The target is the CRISPR-associated endoribonuclease Cas2 from the Bathymodiolus thermophilus thioautotrophic gill symbiont.

Target sequence: MKYYVFCFDIADNKVRYRVSRILLDYGDRVQGSVFELALKSHHDIAKILEKINKIINPMTDDVRYYYLSGESLRRSKNLQGERVKQTPAIIIV

Starting nanobody, numbered sequentially like the target: QVQLQESGGGLVQAGGSLRLSCAVSGITVSTYFMYWYRQAPGKQRELVAIIADTGITYYADSAKGRFTISRDNTKNTVYLQMDNLKPEDTAVYYCNANRRGVDYWGQGTQVTVSS

All structures and binding outcomes here are computer predictions, not measurements.

## Trial 1

The binder's Tyr35 (CDR1) lies against the target's Arg29 and hydrogen-bonds to its backbone, while Thr54 (CDR2) hydrogen-bonds to the target's Glu82. What follows from swapping tyrosine 35 to glutamine and threonine 54 to lysine?

Result: The pair is predicted to be very harmful, leaving no reliable binding pose. Glutamine may miss the ring's support for Arg29, but either swap could be responsible.

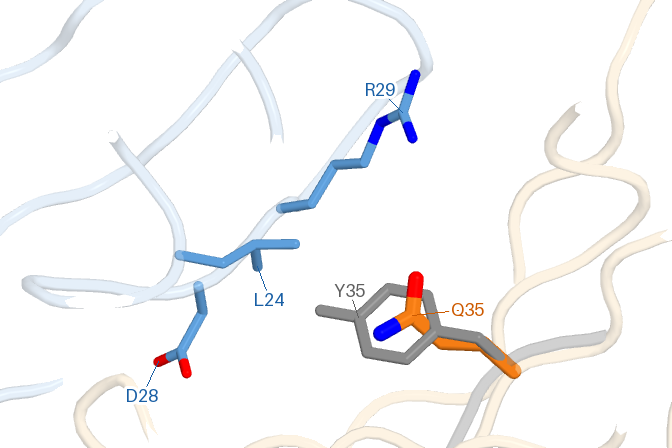
Tyrosine 35 to glutamine, overlaid on the earlier pose near target Leu24, Asp28 and Arg29, with the old side chain gray, the new orange and the target blue. Each close-up shows one of several predicted models, with close polar atoms joined by dashes; a bond that most other predictions lack is treated as absent in the text.

## Trial 2

Tyr58 (CDR2) rests on the target's Gln31 and Gly32, hydrogen-bonding to the latter's backbone. How does tyrosine 58 to asparagine fare?

Result: It is expected to help, and this design becomes the running best. Asn58 hydrogen-bonds to the backbone of the target's Val30 instead, suggesting that a short amide can also suit this strand.

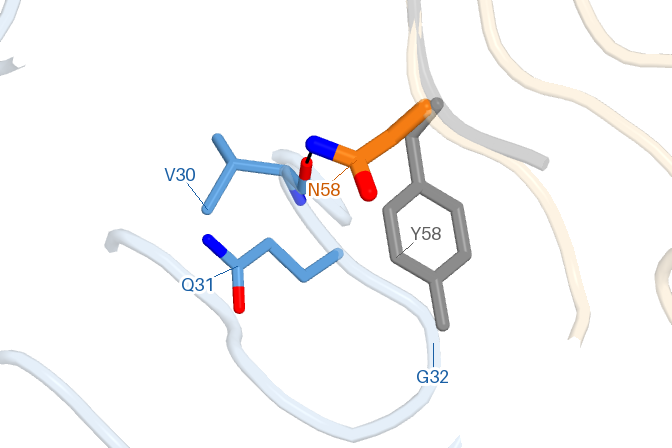
Tyrosine 58 to asparagine, beside target Val30, Gln31 and Gly32.

## Trial 3

Asn98 (CDR3) touches Leu24 on a target helix. What does asparagine 98 to tyrosine do?

Result: The swap is expected to hurt badly, and the binder cannot be placed with confidence. A ring could suit leucine chemically, but probably lacks room here.

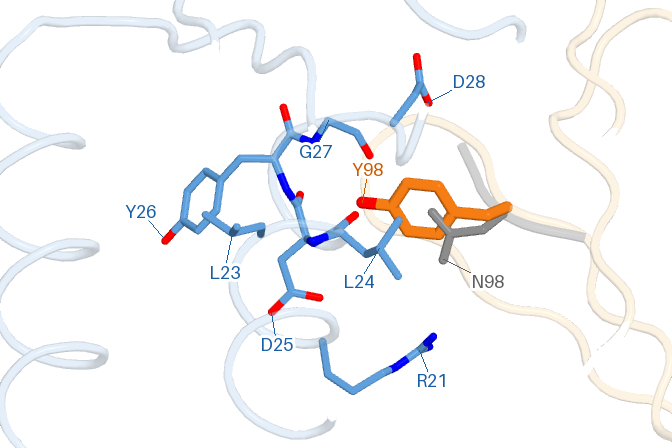
Asparagine 98 to tyrosine, overlaid near target Leu24 and Asp28.

## Trial 4

In CDR2, Ala52 has no lasting target contact, and Asp53 forms a salt bridge with the target's Lys85. What about alanine 52 to leucine with aspartate 53 to asparagine?

Result: Together they are predicted to be very harmful, with no trustworthy pose. Added bulk or lost charge could explain it.

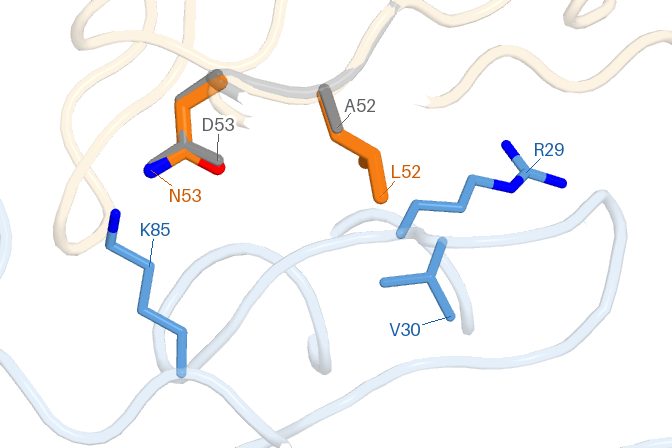
Alanine 52 to leucine and aspartate 53 to asparagine, overlaid near target Val30 and Lys85.

## Trial 5

The binder's Asn58 hydrogen-bonds to the backbone of the target's Val30. How does asparagine 58 to threonine compare?

Result: It is expected to hurt, so asparagine stays. Thr58 keeps that bond and also touches the target's Gln31, so the contacts do not explain the loss.

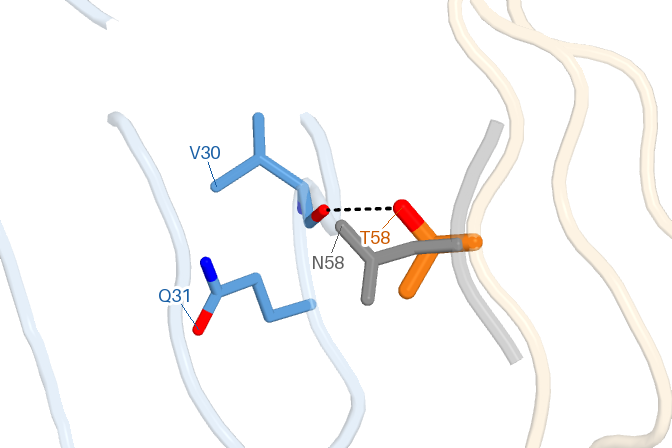
Asparagine 58 to threonine, beside target Val30 and Gln31.

## Trial 6

Ile50 (CDR2) covers the target's Arg29, Val30 and Gln31, and Gly101 (CDR3) forms a backbone hydrogen bond with the target's Leu24. What comes of isoleucine 50 to valine with glycine 101 to lysine?

Result: The combination is predicted to be severely harmful, and no dependable complex emerges. Valine may leave a gap, or lysine may strain a loop that needs glycine's flexibility.

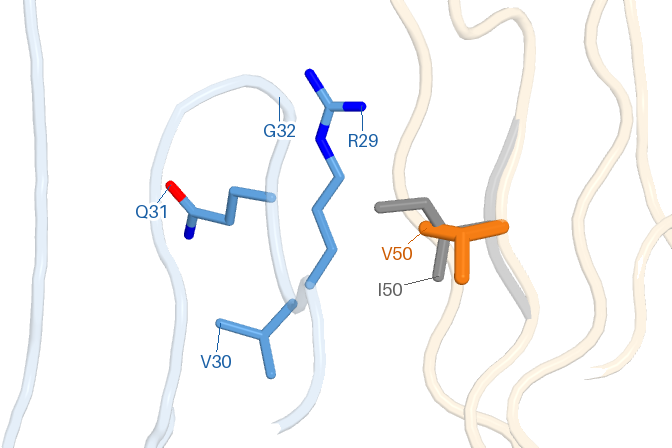
Isoleucine 50 to valine, overlaid near target Arg29, Val30 and Gln31.

## Trial 7

In CDR3, Arg99 forms a salt bridge with the target's Asp28, touches its Ala89 and sits near its like-charged Lys85. Asp103 pairs with the target's Arg21. What happens with arginine 99 to glutamine and aspartate 103 to glutamine?

Result: These swaps are expected to hurt greatly, leaving the pose uncertain. Losing the salt bridges probably outweighs any relief from repulsion.

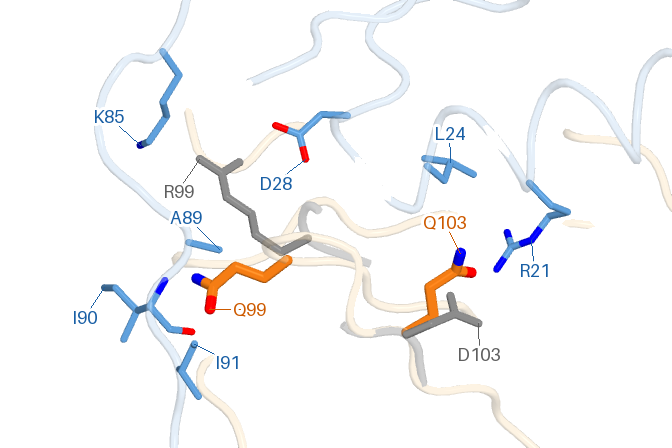
Arginine 99 and aspartate 103 to glutamine, overlaid near target Arg21, Asp28 and Lys85.

## Trial 8

Tyr32 (CDR1) only grazes the target's Ile90, while Ile50 lies across the target's Arg29 to Gln31. How do tyrosine 32 to asparagine and isoleucine 50 to threonine fare?

Result: They are predicted to be very harmful, with no settled pose. Both shrink the side chain and increase its polarity, so either may weaken nonpolar packing.

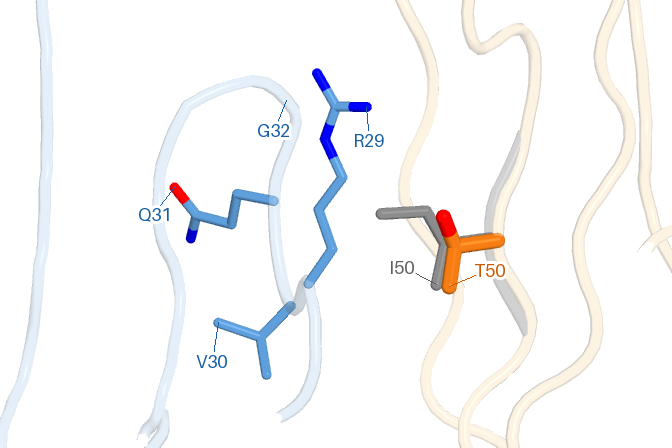
Isoleucine 50 to threonine, overlaid near target Arg29, Val30 and Gln31.

## Trial 9

The binder's Asn98 still sits against the target's Leu24. What about asparagine 98 to phenylalanine?

Result: This is expected to hurt sharply, giving no reliable pose. Tyrosine's hydroxyl was therefore probably not the problem in trial 3, and ring bulk or loss of the amide fits both results.

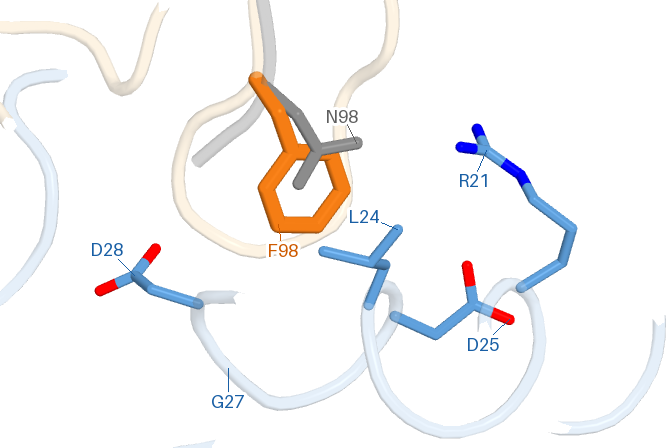
Asparagine 98 to phenylalanine, overlaid near target Leu24 and Asp28.

## Trial 10

The binder's Asp53 pairs with the target's Lys85. What does aspartate 53 to asparagine do alone?

Result: It is predicted to be very harmful, leaving no credible complex. The shape barely changes, which points to the negative charge. This swap could account for trial 4, so leucine 52 cannot be judged.

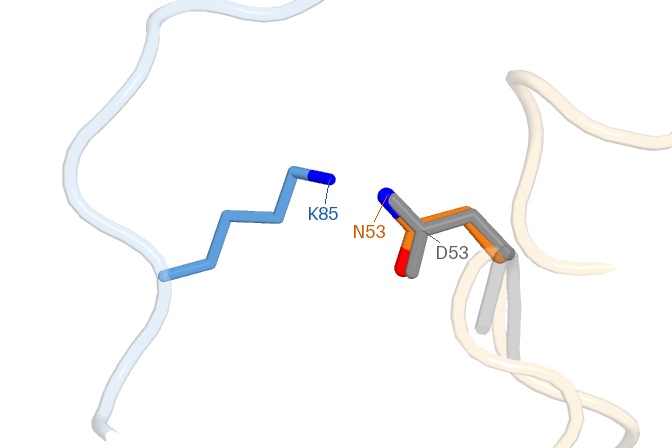
Aspartate 53 to asparagine, overlaid near target Lys85.

## Trial 11

In CDR1, Tyr32 brushes the target's Ile90, and Phe33 rests on its Asp28 and Val30. What follows from tyrosine 32 to phenylalanine with phenylalanine 33 to tyrosine?

Result: The pair is predicted to be helpful and joins the running best. Phe32 meets the target's Ala89 and Ile91, Tyr33 keeps the old contacts, and the binder's Thr31 gains a hydrogen bond to the target's Ile90 backbone. A plain ring may suit this nonpolar stretch, though neither swap is tested alone.

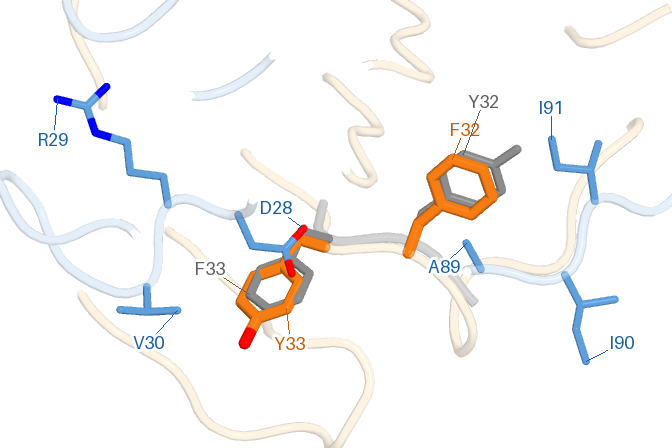
Tyrosine 32 to phenylalanine and phenylalanine 33 to tyrosine, beside target Asp28, Val30, Ala89 and Ile91.

## Trial 12

Thr28 (CDR1) makes slight contact with the target's Ile92, and Tyr33 lies on its Asp28 and Val30. How do threonine 28 to proline and tyrosine 33 to tryptophan fare?

Result: They are expected to hurt badly, and the pose becomes unreliable. Proline may distort the loop, or tryptophan may be too large.

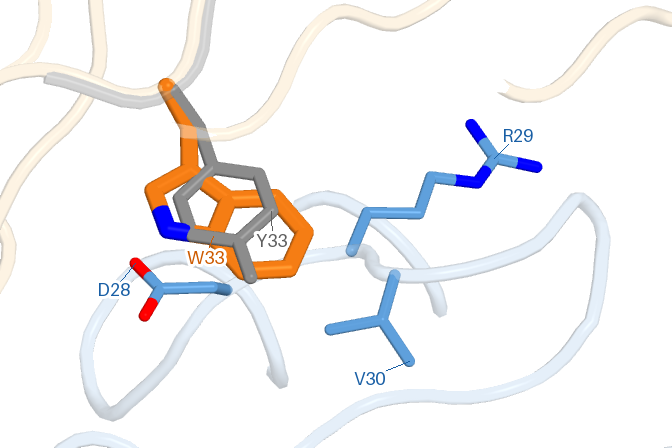
Tyrosine 33 to tryptophan, overlaid near target Asp28 and Val30.

## Trial 13

The binder's Asp103 forms a salt bridge with the target's Arg21. What comes of aspartate 103 to methionine?

Result: The swap is predicted to be severely harmful, with no convincing pose. Like glutamine in trial 7, methionine is neutral, suggesting that Arg21 needs an acidic partner.

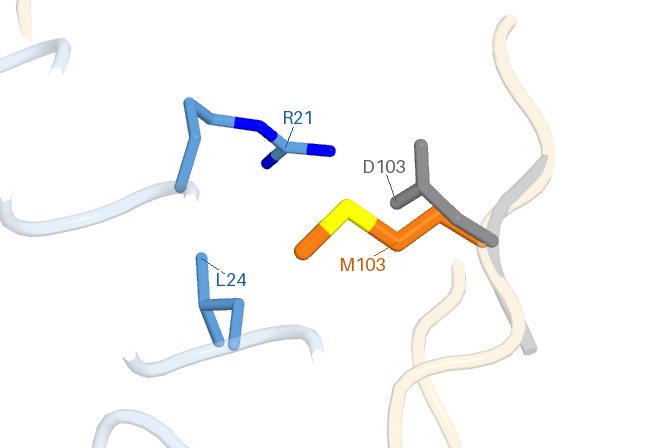
Aspartate 103 to methionine, overlaid near target Arg21 and Leu24.

## Trial 14

The binder's Tyr35 contacts the target's Arg29 and hydrogen-bonds to its backbone. What does tyrosine 35 to tryptophan do?

Result: It is expected to hurt greatly, leaving no dependable placement. Neither tryptophan nor the earlier glutamine is likely to reproduce tyrosine's shape and hydroxyl position.

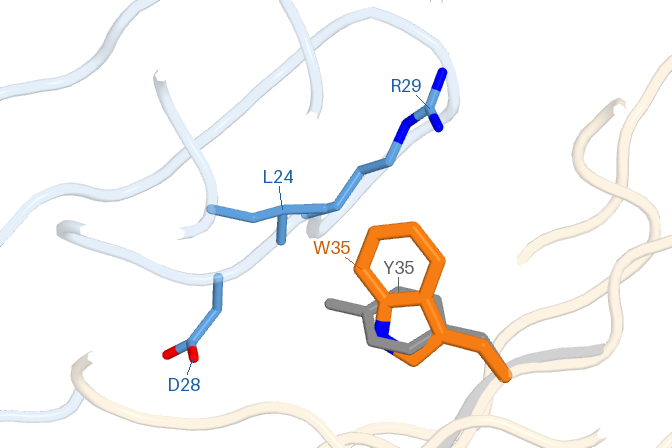
Tyrosine 35 to tryptophan, overlaid near target Asp28 and Arg29.

## Trial 15

The binder's Asp53 retains its salt bridge to the target's Lys85. How does aspartate 53 to tyrosine compare?

Result: This is predicted to be very harmful, and the binder finds no firm pose. Aromatic rings can interact with lysine, but tyrosine, like asparagine, apparently cannot replace the charge.

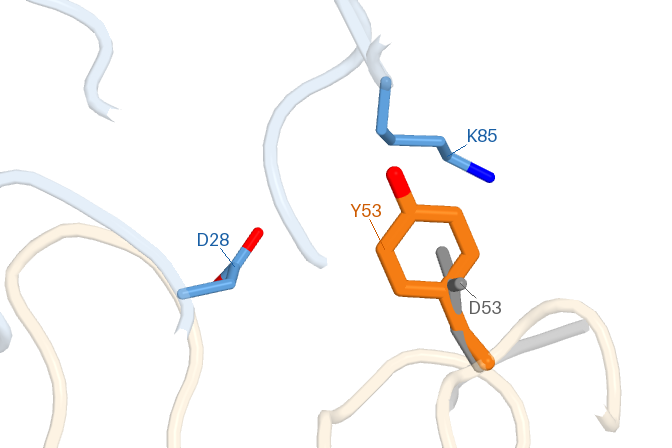
Aspartate 53 to tyrosine, overlaid near target Asp28 and Lys85.

## Trial 16

Thr28 skims the target's Ile92, and Gly101 bonds backbone to backbone with the target's Leu24. What about threonine 28 to asparagine with glycine 101 to leucine?

Result: The pair is expected to hurt sharply, with no trustworthy pose. Position 101 may lack room for a side chain, although asparagine could also be responsible.

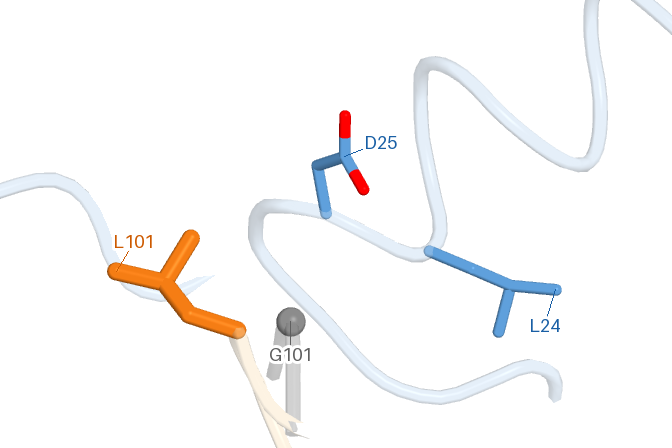
Glycine 101 to leucine, overlaid near target Leu24 and Asp25.

## Trial 17

Thr28 lightly touches the target's Ile92, and Asn58 now rests on the target's Gln31. What happens with threonine 28 to valine and asparagine 58 to tyrosine?

Result: The combination is expected to help and becomes the running best. Val28 nestles against the target's Ile90 and Ile92 and forms a backbone hydrogen bond with Ile90, while the binder's Thr31 gains contact with the target's Ala89. Tyr58 recovers its original contacts. Valine plausibly suits the isoleucines by replacing a hydroxyl with a methyl, but its contribution is not isolated.

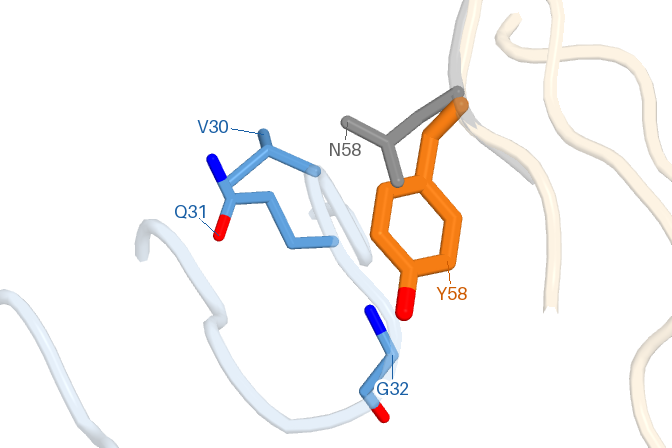
Asparagine 58 to tyrosine, beside target Val30, Gln31 and Gly32.

## Trial 18

Phe32 touches the target's Ala89, and Tyr58 lies on its Gln31 and Gly32, hydrogen-bonding to the Gly32 backbone. How do phenylalanine 32 to valine and tyrosine 58 to histidine fare?

Result: They are predicted to be very harmful, yielding no reliable complex. Since position 58 accepted the smaller asparagine, losing the ring at 32 is a plausible cause, though histidine may contribute.

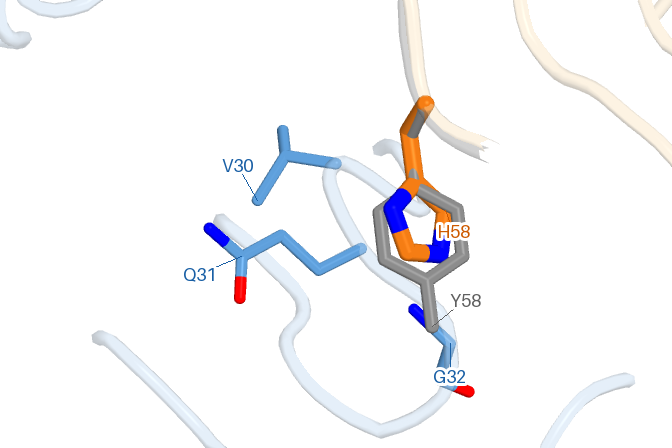
Tyrosine 58 to histidine, overlaid near target Val30, Gln31 and Gly32.

## Trial 19

Arg100 (CDR3) forms a salt bridge with the target's Asp28, touches its Tyr26, Gly27 and Ala38, and hydrogen-bonds to its Gly27, Asp28 and Lys85. Gly101 bonds to the target's Leu24 backbone. What follows from arginine 100 to leucine with glycine 101 to aspartate?

Result: The swaps are expected to hurt severely, leaving the pose unresolved. Leucine cannot supply arginine's charge, and aspartate may be repelled by the target's Asp25 and Asp28.

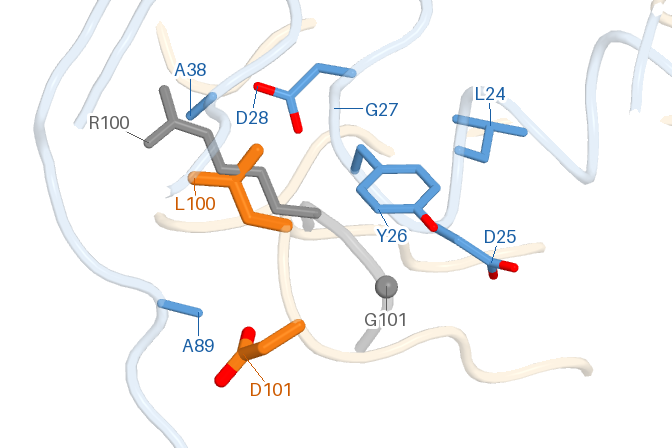
Arginine 100 to leucine and glycine 101 to aspartate, overlaid near target Leu24, Asp25 and Asp28.

## What the target wants

The overall best design comes from trial 17 and is predicted to bind far better than the start, with a confidently modelled interface. It carries Val28, Phe32 and Tyr33, with position 58 back to tyrosine.

Final sequence: QVQLQESGGGLVQAGGSLRLSCAVSGIVVSTFYMYWYRQAPGKQRELVAIIADTGITYYADSAKGRFTISRDNTKNTVYLQMDNLKPEDTAVYYCNANRRGVDYWGQGTQVTVSS

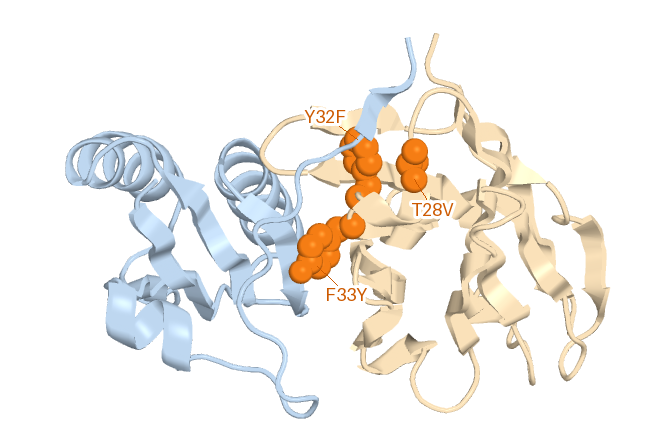
The final complex, with the target pale blue, the binder pale orange and side chains that differ from the start as orange spheres.

The predictions favor a CDR1 that meets the target's Ala89 to Ile92 stretch with backbone hydrogen bonds and nonpolar side chains, here Val28 and Phe32. Along the target's Asp28 to Gly32, they favor the binder's Tyr33, Tyr35 and Ile50, with tyrosine or asparagine at 58.

They also favor complementary charges: the binder's Arg99 and Arg100 at the target's Asp28, Asp103 at its Arg21, and Asp53 at its Lys85, although that last pair touches without a salt bridge in the final model.

Single swaps argue against neutralizing binder positions 53 or 103, or placing a ring at 98, tryptophan at 35 or threonine at 58. Paired swaps suggest, less firmly, keeping both arginines and Gly101 and avoiding smaller side chains at 32 and 50.